# Substitutions in a nanobody modeled against an archaeal CBS domain-containing protein

Target sequence: MSEKSGSNSKHAGGLVEEIMNRNVLTIQDSASIGEAARLMRSRGVGCLIVKRGRDLHGIVTERDLVKALADDRLDTTVGEVASKPLVTIGPKNPISEAAKILASKGIRRLPVVEGEELTGILTSTDLLRYYAKLSKYTVKNIGP

Starting nanobody (VHH) sequence: EVQLVESGGGLVQAGGSLRLSCVASGIGANVDFMAWYRQPPGNERDWVATILFELTQYADSVKGRFTVSRDNAKNTLYLQMNSLEPEDTATYYCWDIIAQIWGQGTLVTVSS

Predicted starting complex, target first:
Amino acid sequence: MSEKSGSNSKHAGGLVEEIMNRNVLTIQDSASIGEAARLMRSRGVGCLIVKRGRDLHGIVTERDLVKALADDRLDTTVGEVASKPLVTIGPKNPISEAAKILASKGIRRLPVVEGEELTGILTSTDLLRYYAKLSKYTVKNIGP
Amino acid sequence: EVQLVESGGGLVQAGGSLRLSCVASGIGANVDFMAWYRQPPGNERDWVATILFELTQYADSVKGRFTVSRDNAKNTLYLQMNSLEPEDTATYYCWDIIAQIWGQGTLVTVSS
Repeated sequence: MSEKSGSNSKHAGGLVEEIMNRNVLTIQDSASIGEAARLMRSRGVGCLIVKRGRDLHGIVTERDLVKALADDRLDTTVGEVASKPLVTIGPKNPISEAAKILASKGIRRLPVVEGEELTGILTSTDLLRYYAKLSKYTVKNIGP
Repeated sequence: EVQLVESGGGLVQAGGSLRLSCVASGIGANVDFMAWYRQPPGNERDWVATILFELTQYADSVKGRFTVSRDNAKNTLYLQMNSLEPEDTATYYCWDIIAQIWGQGTLVTVSS
């Protein structure tokens, strides 16, 4: 909340873990884009976190796969099309920090990691819903 | 520090249209993560619309009549208000979600 809104904040702001999607899946960087597409479809997810061995290496989205297909790159691996390096946030971080990262990096998805363990993913759509709902709760805390 | 200045308010007849502007300035200013609010006379401030990159969402009371847009080159957020009703009379504010700051507001009065 604005630093000039006066007394104690009326809404402390939420944590990433409160709004993140826990249905987040991984795929090895050596997998084909076809395998990625089938996994996304079968599991109902729009992105996968790309691993190299045990290392969280990058992220691949449906848009990345469509682009690769449009470029006639049927033999391309997930590792070749993934966005790297992976930008992450912790589950106990404020949602406002996640918003700053998404905005400053120009990205739409932010994997959530605690220690070295992938725990979820936060998207710009999740933020839109949160801030639209939060707006109704923070109406009384409007600055001058 | 980021500053927001709204403009474009005024008196308009019911059924009319008005376009509000919100110019963001200062180091790090942009209009990627923004919202519009309005405060009717004697009432609390109500949410109108939110825009996050290309995603938009509107309050039910304005859906279909109001459109949020922006011009990133000018760091300017717009609110196109069509089919205005007397109930739309309010001071309209833009809010920067990242910086968590408000503009000073611009008054819109819709006469019947």

The target is a CBS domain-containing protein from Candidatus Bathyarchaeota archaeon. The site comprises helical residues from Ala99 to Ala103 and from Ser124 to Lys140, together with loop residues Gly106 to Arg108 and Ile142 to Pro144. Numbering is sequential along each chain and follows no antibody scheme.

All complexes are computed models, and every binding outcome is a prediction drawn from them, not a measurement. The starting design, which has no reliably modeled binding position, is the initial running best.

## p.Gln57Asp/p.Ile98Glu

With acidic residues at binder positions 57 (CDR2) and 98 (CDR3), predicted binding is reduced. Neither this candidate nor the starting design is placed reliably on the target, so contacts cannot explain the difference.

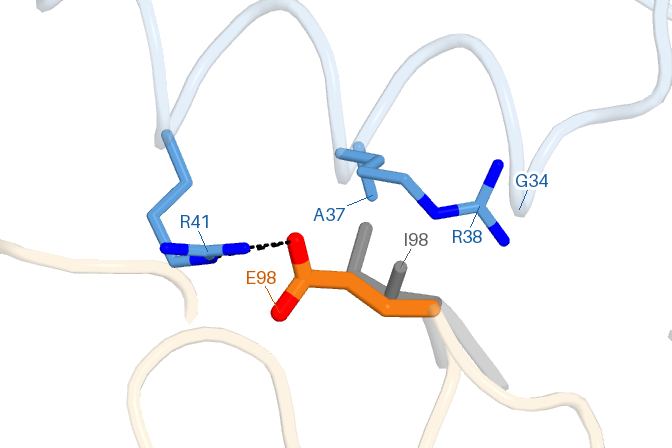
The p.Ile98Glu substitution near target Gly34, Ala37, Arg38 and Arg41, with the old binder laid onto the new pose (old side chain gray, new one orange, target residues blue). Dashes in these pictures mark polar contacts in a single prediction; the text follows the consensus of the predictions, so the two can differ.

## p.Gln57Ile

Replacing polar Gln57 with a branched hydrocarbon side chain is predicted to impair binding. The placement remains uncertain and offers no structural explanation.

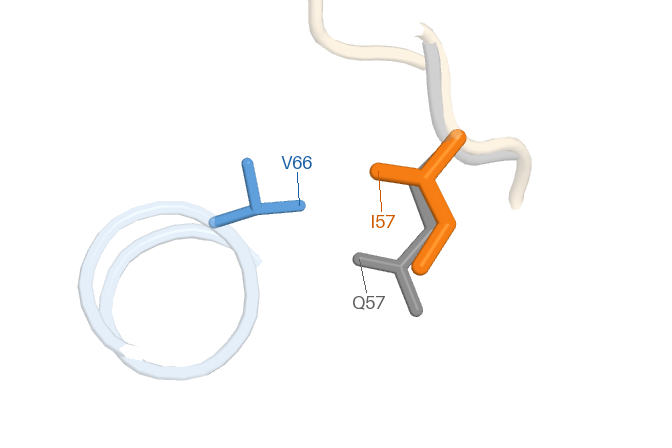
The p.Gln57Ile substitution near target Val66, with the old binder laid onto the new pose.

## p.Thr50Lys/p.Leu55Gly

This CDR2 pair gives lower predicted affinity. It adds a positive charge and removes a hydrophobic side chain, but with no dependable model of the complex, neither change can be singled out.

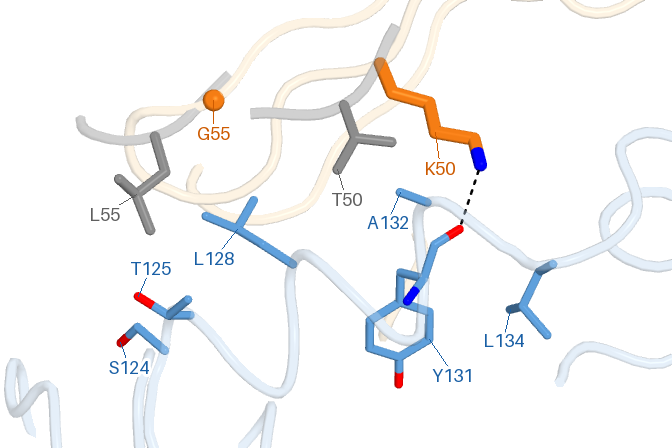
The p.Thr50Lys/p.Leu55Gly substitutions with target Ser124, Thr125, Leu128, Tyr131 and Ala132.

## p.Thr56Val

Exchanging the hydroxyl of CDR2 Thr56 for a methyl group is predicted to boost binding, and the candidate becomes the running best. The binder now has a defined position, in which Val56 only grazes target Leu128. So marginal a contact hardly explains the gain, which may arise indirectly through the loop's conformation.

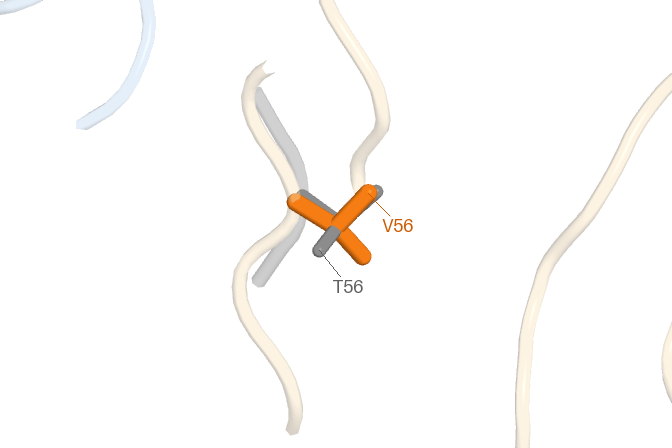
The p.Thr56Val substitution, with no target residue close enough to be drawn.

## p.Leu55Glu

With glutamate at CDR2 position 55, predicted binding is sharply reduced. In the running best, Leu55 rests against target Ser124 and Thr125, whereas the candidate has no reliable placement. The interface may depend on that packing in this sequence context.

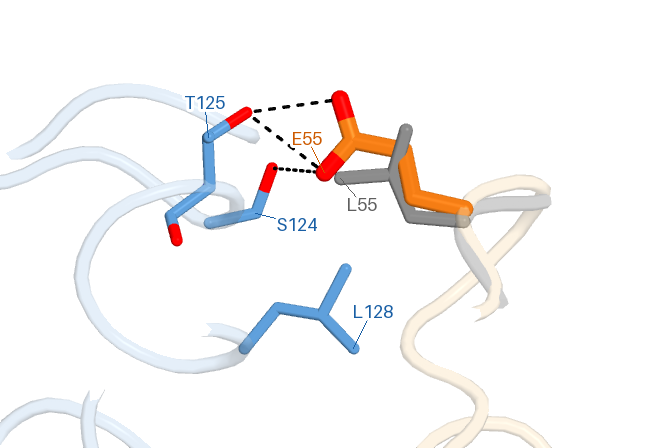
The p.Leu55Glu substitution with target Ser124, Thr125 and Leu128.

## p.Gln57Ile

Introduced alongside Val56, this substitution is expected to give a much weaker binder. Gln57 lies against target Leu128, and with isoleucine the complex becomes uncertain. A hydrophobic neighbor should suit leucine, so the contact does not account for the result.

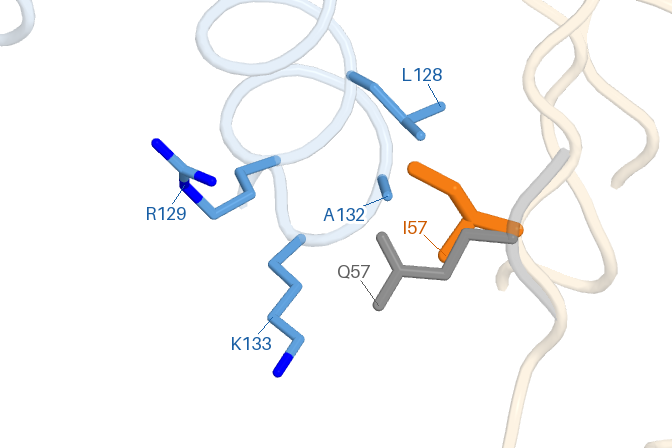
The p.Gln57Ile substitution with target Leu128, Arg129, Ala132 and Lys133, the variant laid onto the earlier design's pose.

## p.Leu52Met/p.Ile97Ala

Together, these substitutions in CDR2 and CDR3 are predicted to diminish binding greatly. Binder Leu52 sits against target Leu127 and Leu128, and binder Ile97 against target Tyr131; the candidate loses its defined position. Methionine is more flexible than leucine and alanine much shorter than isoleucine, so either could loosen the hydrophobic fit.

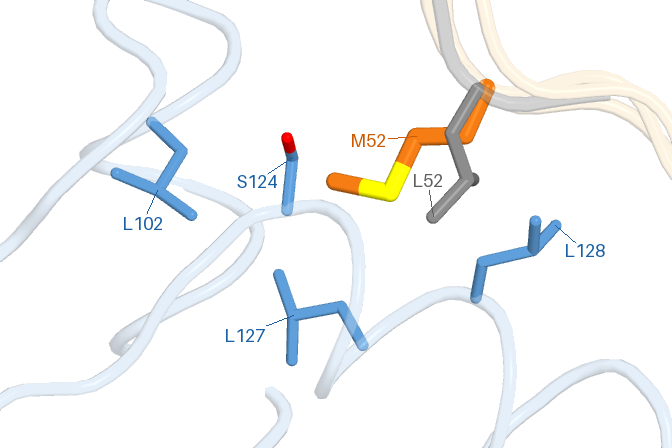
The p.Leu52Met substitution with target Leu102, Ser124, Leu127 and Leu128, the variant laid onto the earlier design's pose.

## p.Leu52Ile/p.Gln57Ile

With isoleucine at both CDR2 positions, predicted affinity is much higher, and both substitutions join Val56 in the running best. Ile52 keeps the contacts of leucine with target Leu127 and Leu128. Ile57 meets target Leu128, as glutamine does, and also reaches Ala132. Elsewhere, binder Phe33 gains contact with target Leu127, and binder Phe53 with target Ile107 and Ser124.

These changes suggest that the binder settles more closely onto the nonpolar helix face. Because p.Gln57Ile alone is unfavorable and p.Leu52Ile is not tested alone, the gain is assigned to the pair.

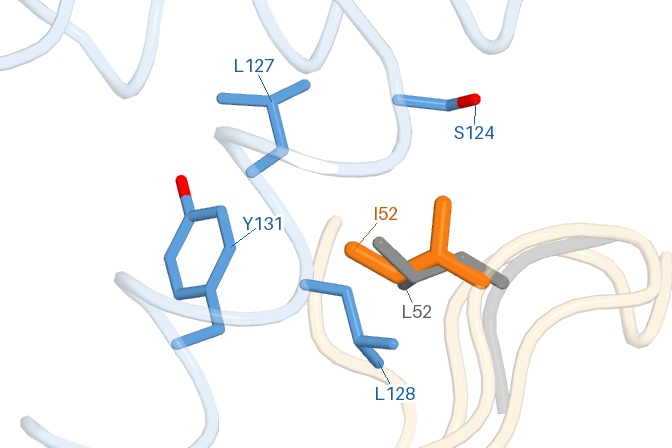
The p.Leu52Ile substitution with target Ser124, Leu127, Leu128 and Tyr131.

## p.Thr50Ser/p.Ile52Asp

This more polar CDR2 is expected to make a far weaker binder. In the running best, Thr50 touches target Leu128 and Ala132, and Ile52 covers Leu127 and Leu128; the candidate cannot be placed with confidence. Burying a carboxylate against leucines is probably costly, although the methyl group lost at position 50 may also matter.

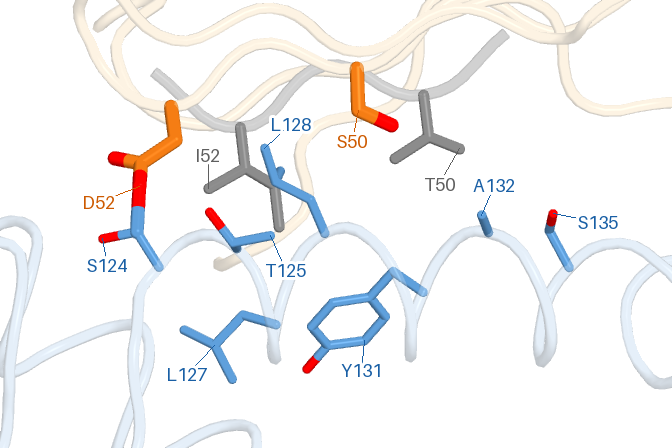
The p.Thr50Ser/p.Ile52Asp substitutions with target residues including Leu127, Leu128, Tyr131 and Ala132.

## p.Phe53Gly/p.Leu55Ser

Shrinking these CDR2 side chains is predicted to impair binding severely. Phe53 spans target Gly106, Ile107, Arg108 and Ser124, while Leu55 meets Ser124 and Thr125. The candidate has no dependable placement, plausibly because so much packing surface is removed at once.

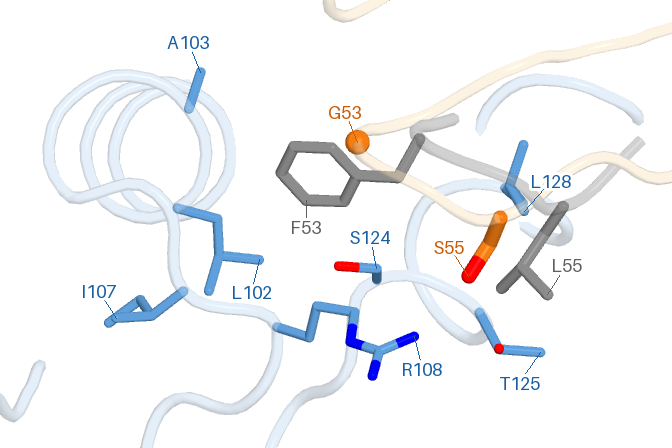
The p.Phe53Gly/p.Leu55Ser substitutions with target residues including Ile107, Arg108, Ser124 and Thr125.

## p.Ile51Pro

Proline at CDR2 position 51 leaves predicted affinity far lower. Ile51 only brushes target Leu128, yet the candidate's position becomes uncertain. Proline lacks an amide hydrogen and restricts the backbone, so it may distort the strand that presents the neighboring binder residues Thr50 and Ile52.

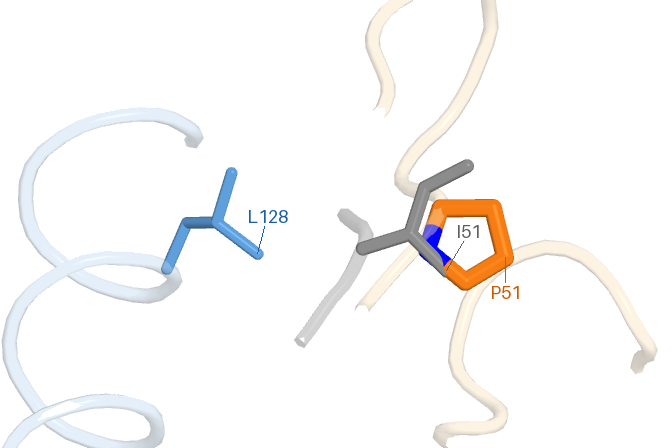
The p.Ile51Pro substitution with target Leu128.

## p.Leu55Glu

When glutamate is introduced alongside Ile52 and Ile57, predicted binding is improved, and Glu55 is carried into the running best. The packing of Leu55 against target Ser124 and Thr125 gives way to a hydrogen bond with Thr125, and binder Ile57 gains contact with target Arg129.

A carboxylate suits this hydroxyl-bearing end of the helix. Since the same substitution is strongly unfavorable before the isoleucine pair is present, it probably helps only when neighboring residues hold the loop in place.

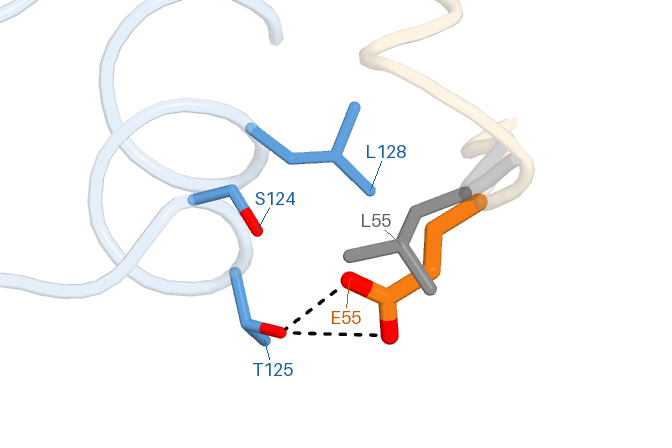
The p.Leu55Glu substitution with target Ser124, Thr125 and Leu128.

## p.Ile57Phe

An aromatic ring at CDR2 position 57 is predicted to diminish binding substantially. Ile57 fits against target Leu128, Arg129 and Ala132, whereas phenylalanine yields no reliable complex. The ring may be too bulky to lie so close to the helix.

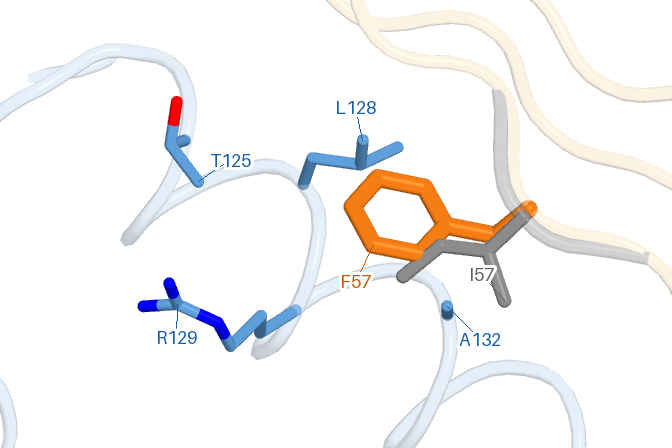
The p.Ile57Phe substitution with target Thr125, Leu128, Arg129 and Ala132, the variant laid onto the earlier design's pose.

## p.Ile97Met

With methionine at CDR3 position 97, predicted binding is greatly reduced. Met97 contacts target Tyr131 just as isoleucine does, but binder Phe33, Thr50 and Trp95 lose contact with target Ala99, Ala132 and Ile142, respectively. The longer, unbranched side chain appears to shift the wider interface.

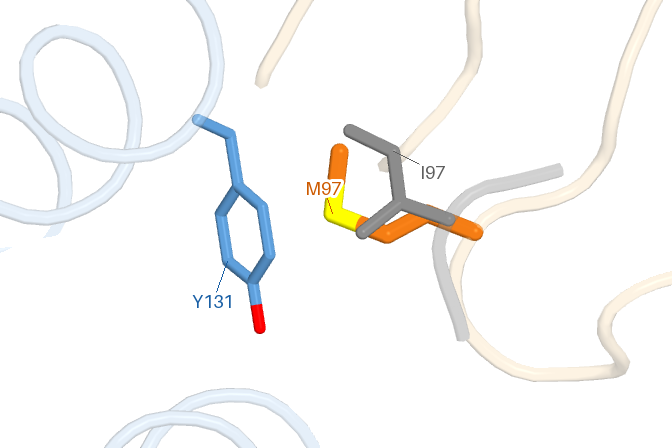
The p.Ile97Met substitution with target Tyr131.

## p.Phe53Leu/p.Trp95Tyr

The candidate with these smaller side chains in CDR2 and CDR3 is expected to be a much weaker binder. Phe53 covers target Gly106 to Arg108 and Ser124, and Trp95 lies against target Ile142. No secure placement remains, which suggests that at least one of the original rings is needed for its size or shape.

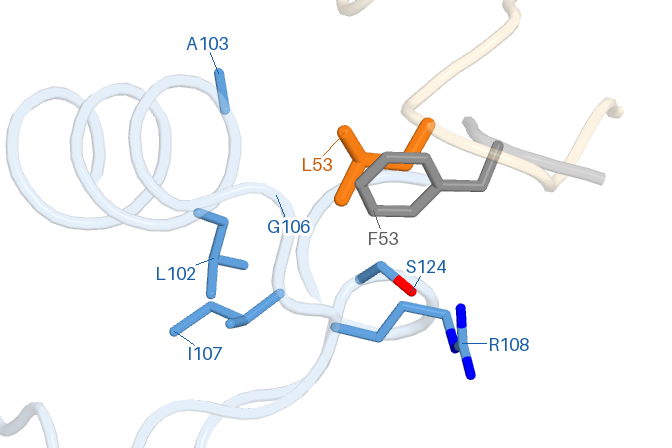
The p.Phe53Leu substitution with target Leu102, Ala103, Gly106, Ile107, Arg108 and Ser124.

## p.Ile97Trp

Tryptophan at CDR3 position 97 gives markedly lower predicted affinity. It retains the contact with target Tyr131 and extends to Ile142, while binder Ile52 and Glu55 gain contact with target Tyr131 and Leu128, respectively.

However, binder Thr50, Ile57 and Trp102 separate from target Ala132, Arg129 and Gly143, respectively, and binder Arg70 approaches the like-charged target Arg108. As with methionine, a larger residue here seems to displace the binder, at a cost that the new contacts do not offset.

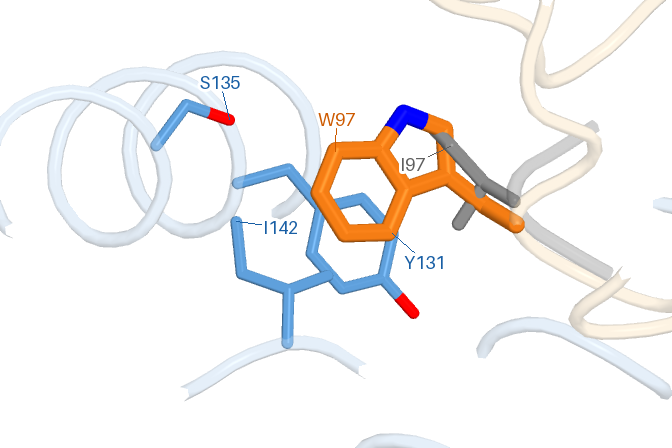
The p.Ile97Trp substitution with target Tyr131, Ser135 and Ile142.

## p.Thr50Asn

Asparagine at CDR2 position 50 is predicted to impair binding. Thr50 touches target Leu128 and Ala132; Asn50 keeps Leu128 and forms a hydrogen bond to its backbone, but loses Ala132. Binder Glu55 and Trp95 gain contact with target Leu128 and Tyr131, respectively. Meanwhile, binder Trp47 parts from target Lys136, and binder Ile57 from target Arg129 and Ala132. The hydrogen bond apparently does not repay the packing lost along the helix.

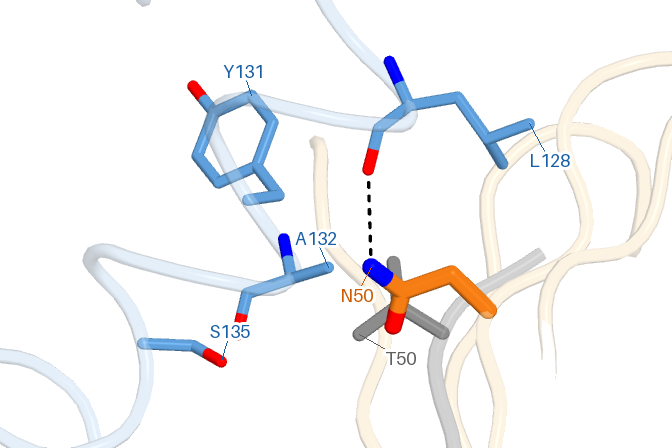
The p.Thr50Asn substitution with target Leu128, Tyr131, Ala132 and Ser135.

## Overall best design

The overall best carries p.Leu52Ile/p.Leu55Glu/p.Thr56Val/p.Gln57Ile, all in CDR2. Its interface is modeled with confidence, and its predicted affinity is far higher than that of the starting design.

Final sequence: EVQLVESGGGLVQAGGSLRLSCVASGIGANVDFMAWYRQPPGNERDWVATIIFEEVIYADSVKGRFTVSRDNAKNTLYLQMNSLEPEDTATYYCWDIIAQIWGQGTLVTVSS

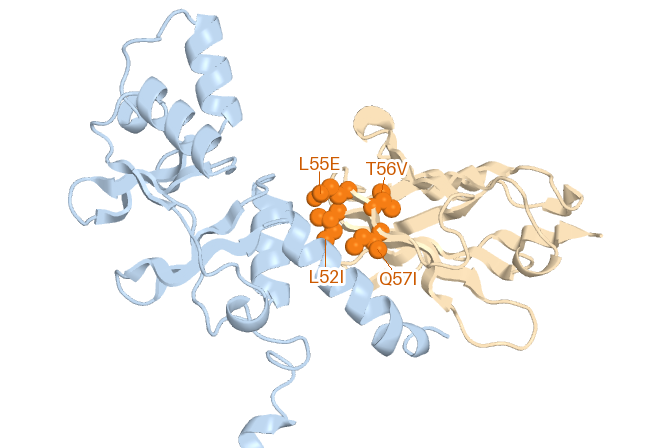
The final complex, with the target in pale blue, the binder in pale orange and side chains that differ from the start as orange spheres.

## What the target asks of a binder

The predictions favor compact, branched side chains along the target helix bearing Leu127, Leu128, Tyr131 and Ala132. Binder Thr50, Ile52, Ile57 and Ile97 fill this role, with Val56 probably helping indirectly. Ile52 and Ile57 are best taken together, and only in their presence is Glu55 favored as a hydrogen-bond partner for target Thr125.

Aromatic residues flank this core. Binder Phe53 covers target Gly106 to Arg108 and Ser124, Phe33 meets target Ala99, Leu102 and Ala103, and Trp95 meets target Ile142.

Other modeled contacts are not tested individually. Binder Glu54 forms a salt bridge with target Arg108, and Ile98 rests on target Ala99, Lys100 and Ala103. In the framework, Tyr37 hydrogen-bonds to target Ser135, Trp47 lies along target Ala132, Ser135 and Lys136, and Arg45 and Trp102 reach the target's C-terminal loop.

The predictions disfavor larger side chains at binder positions 57 and 97, asparagine at 50 and proline at 51. Paired substitutions that put a charge at 52 or shrink Phe53 also fare poorly. Overall, the models favor preserving the fit of the whole interface over gaining an isolated contact.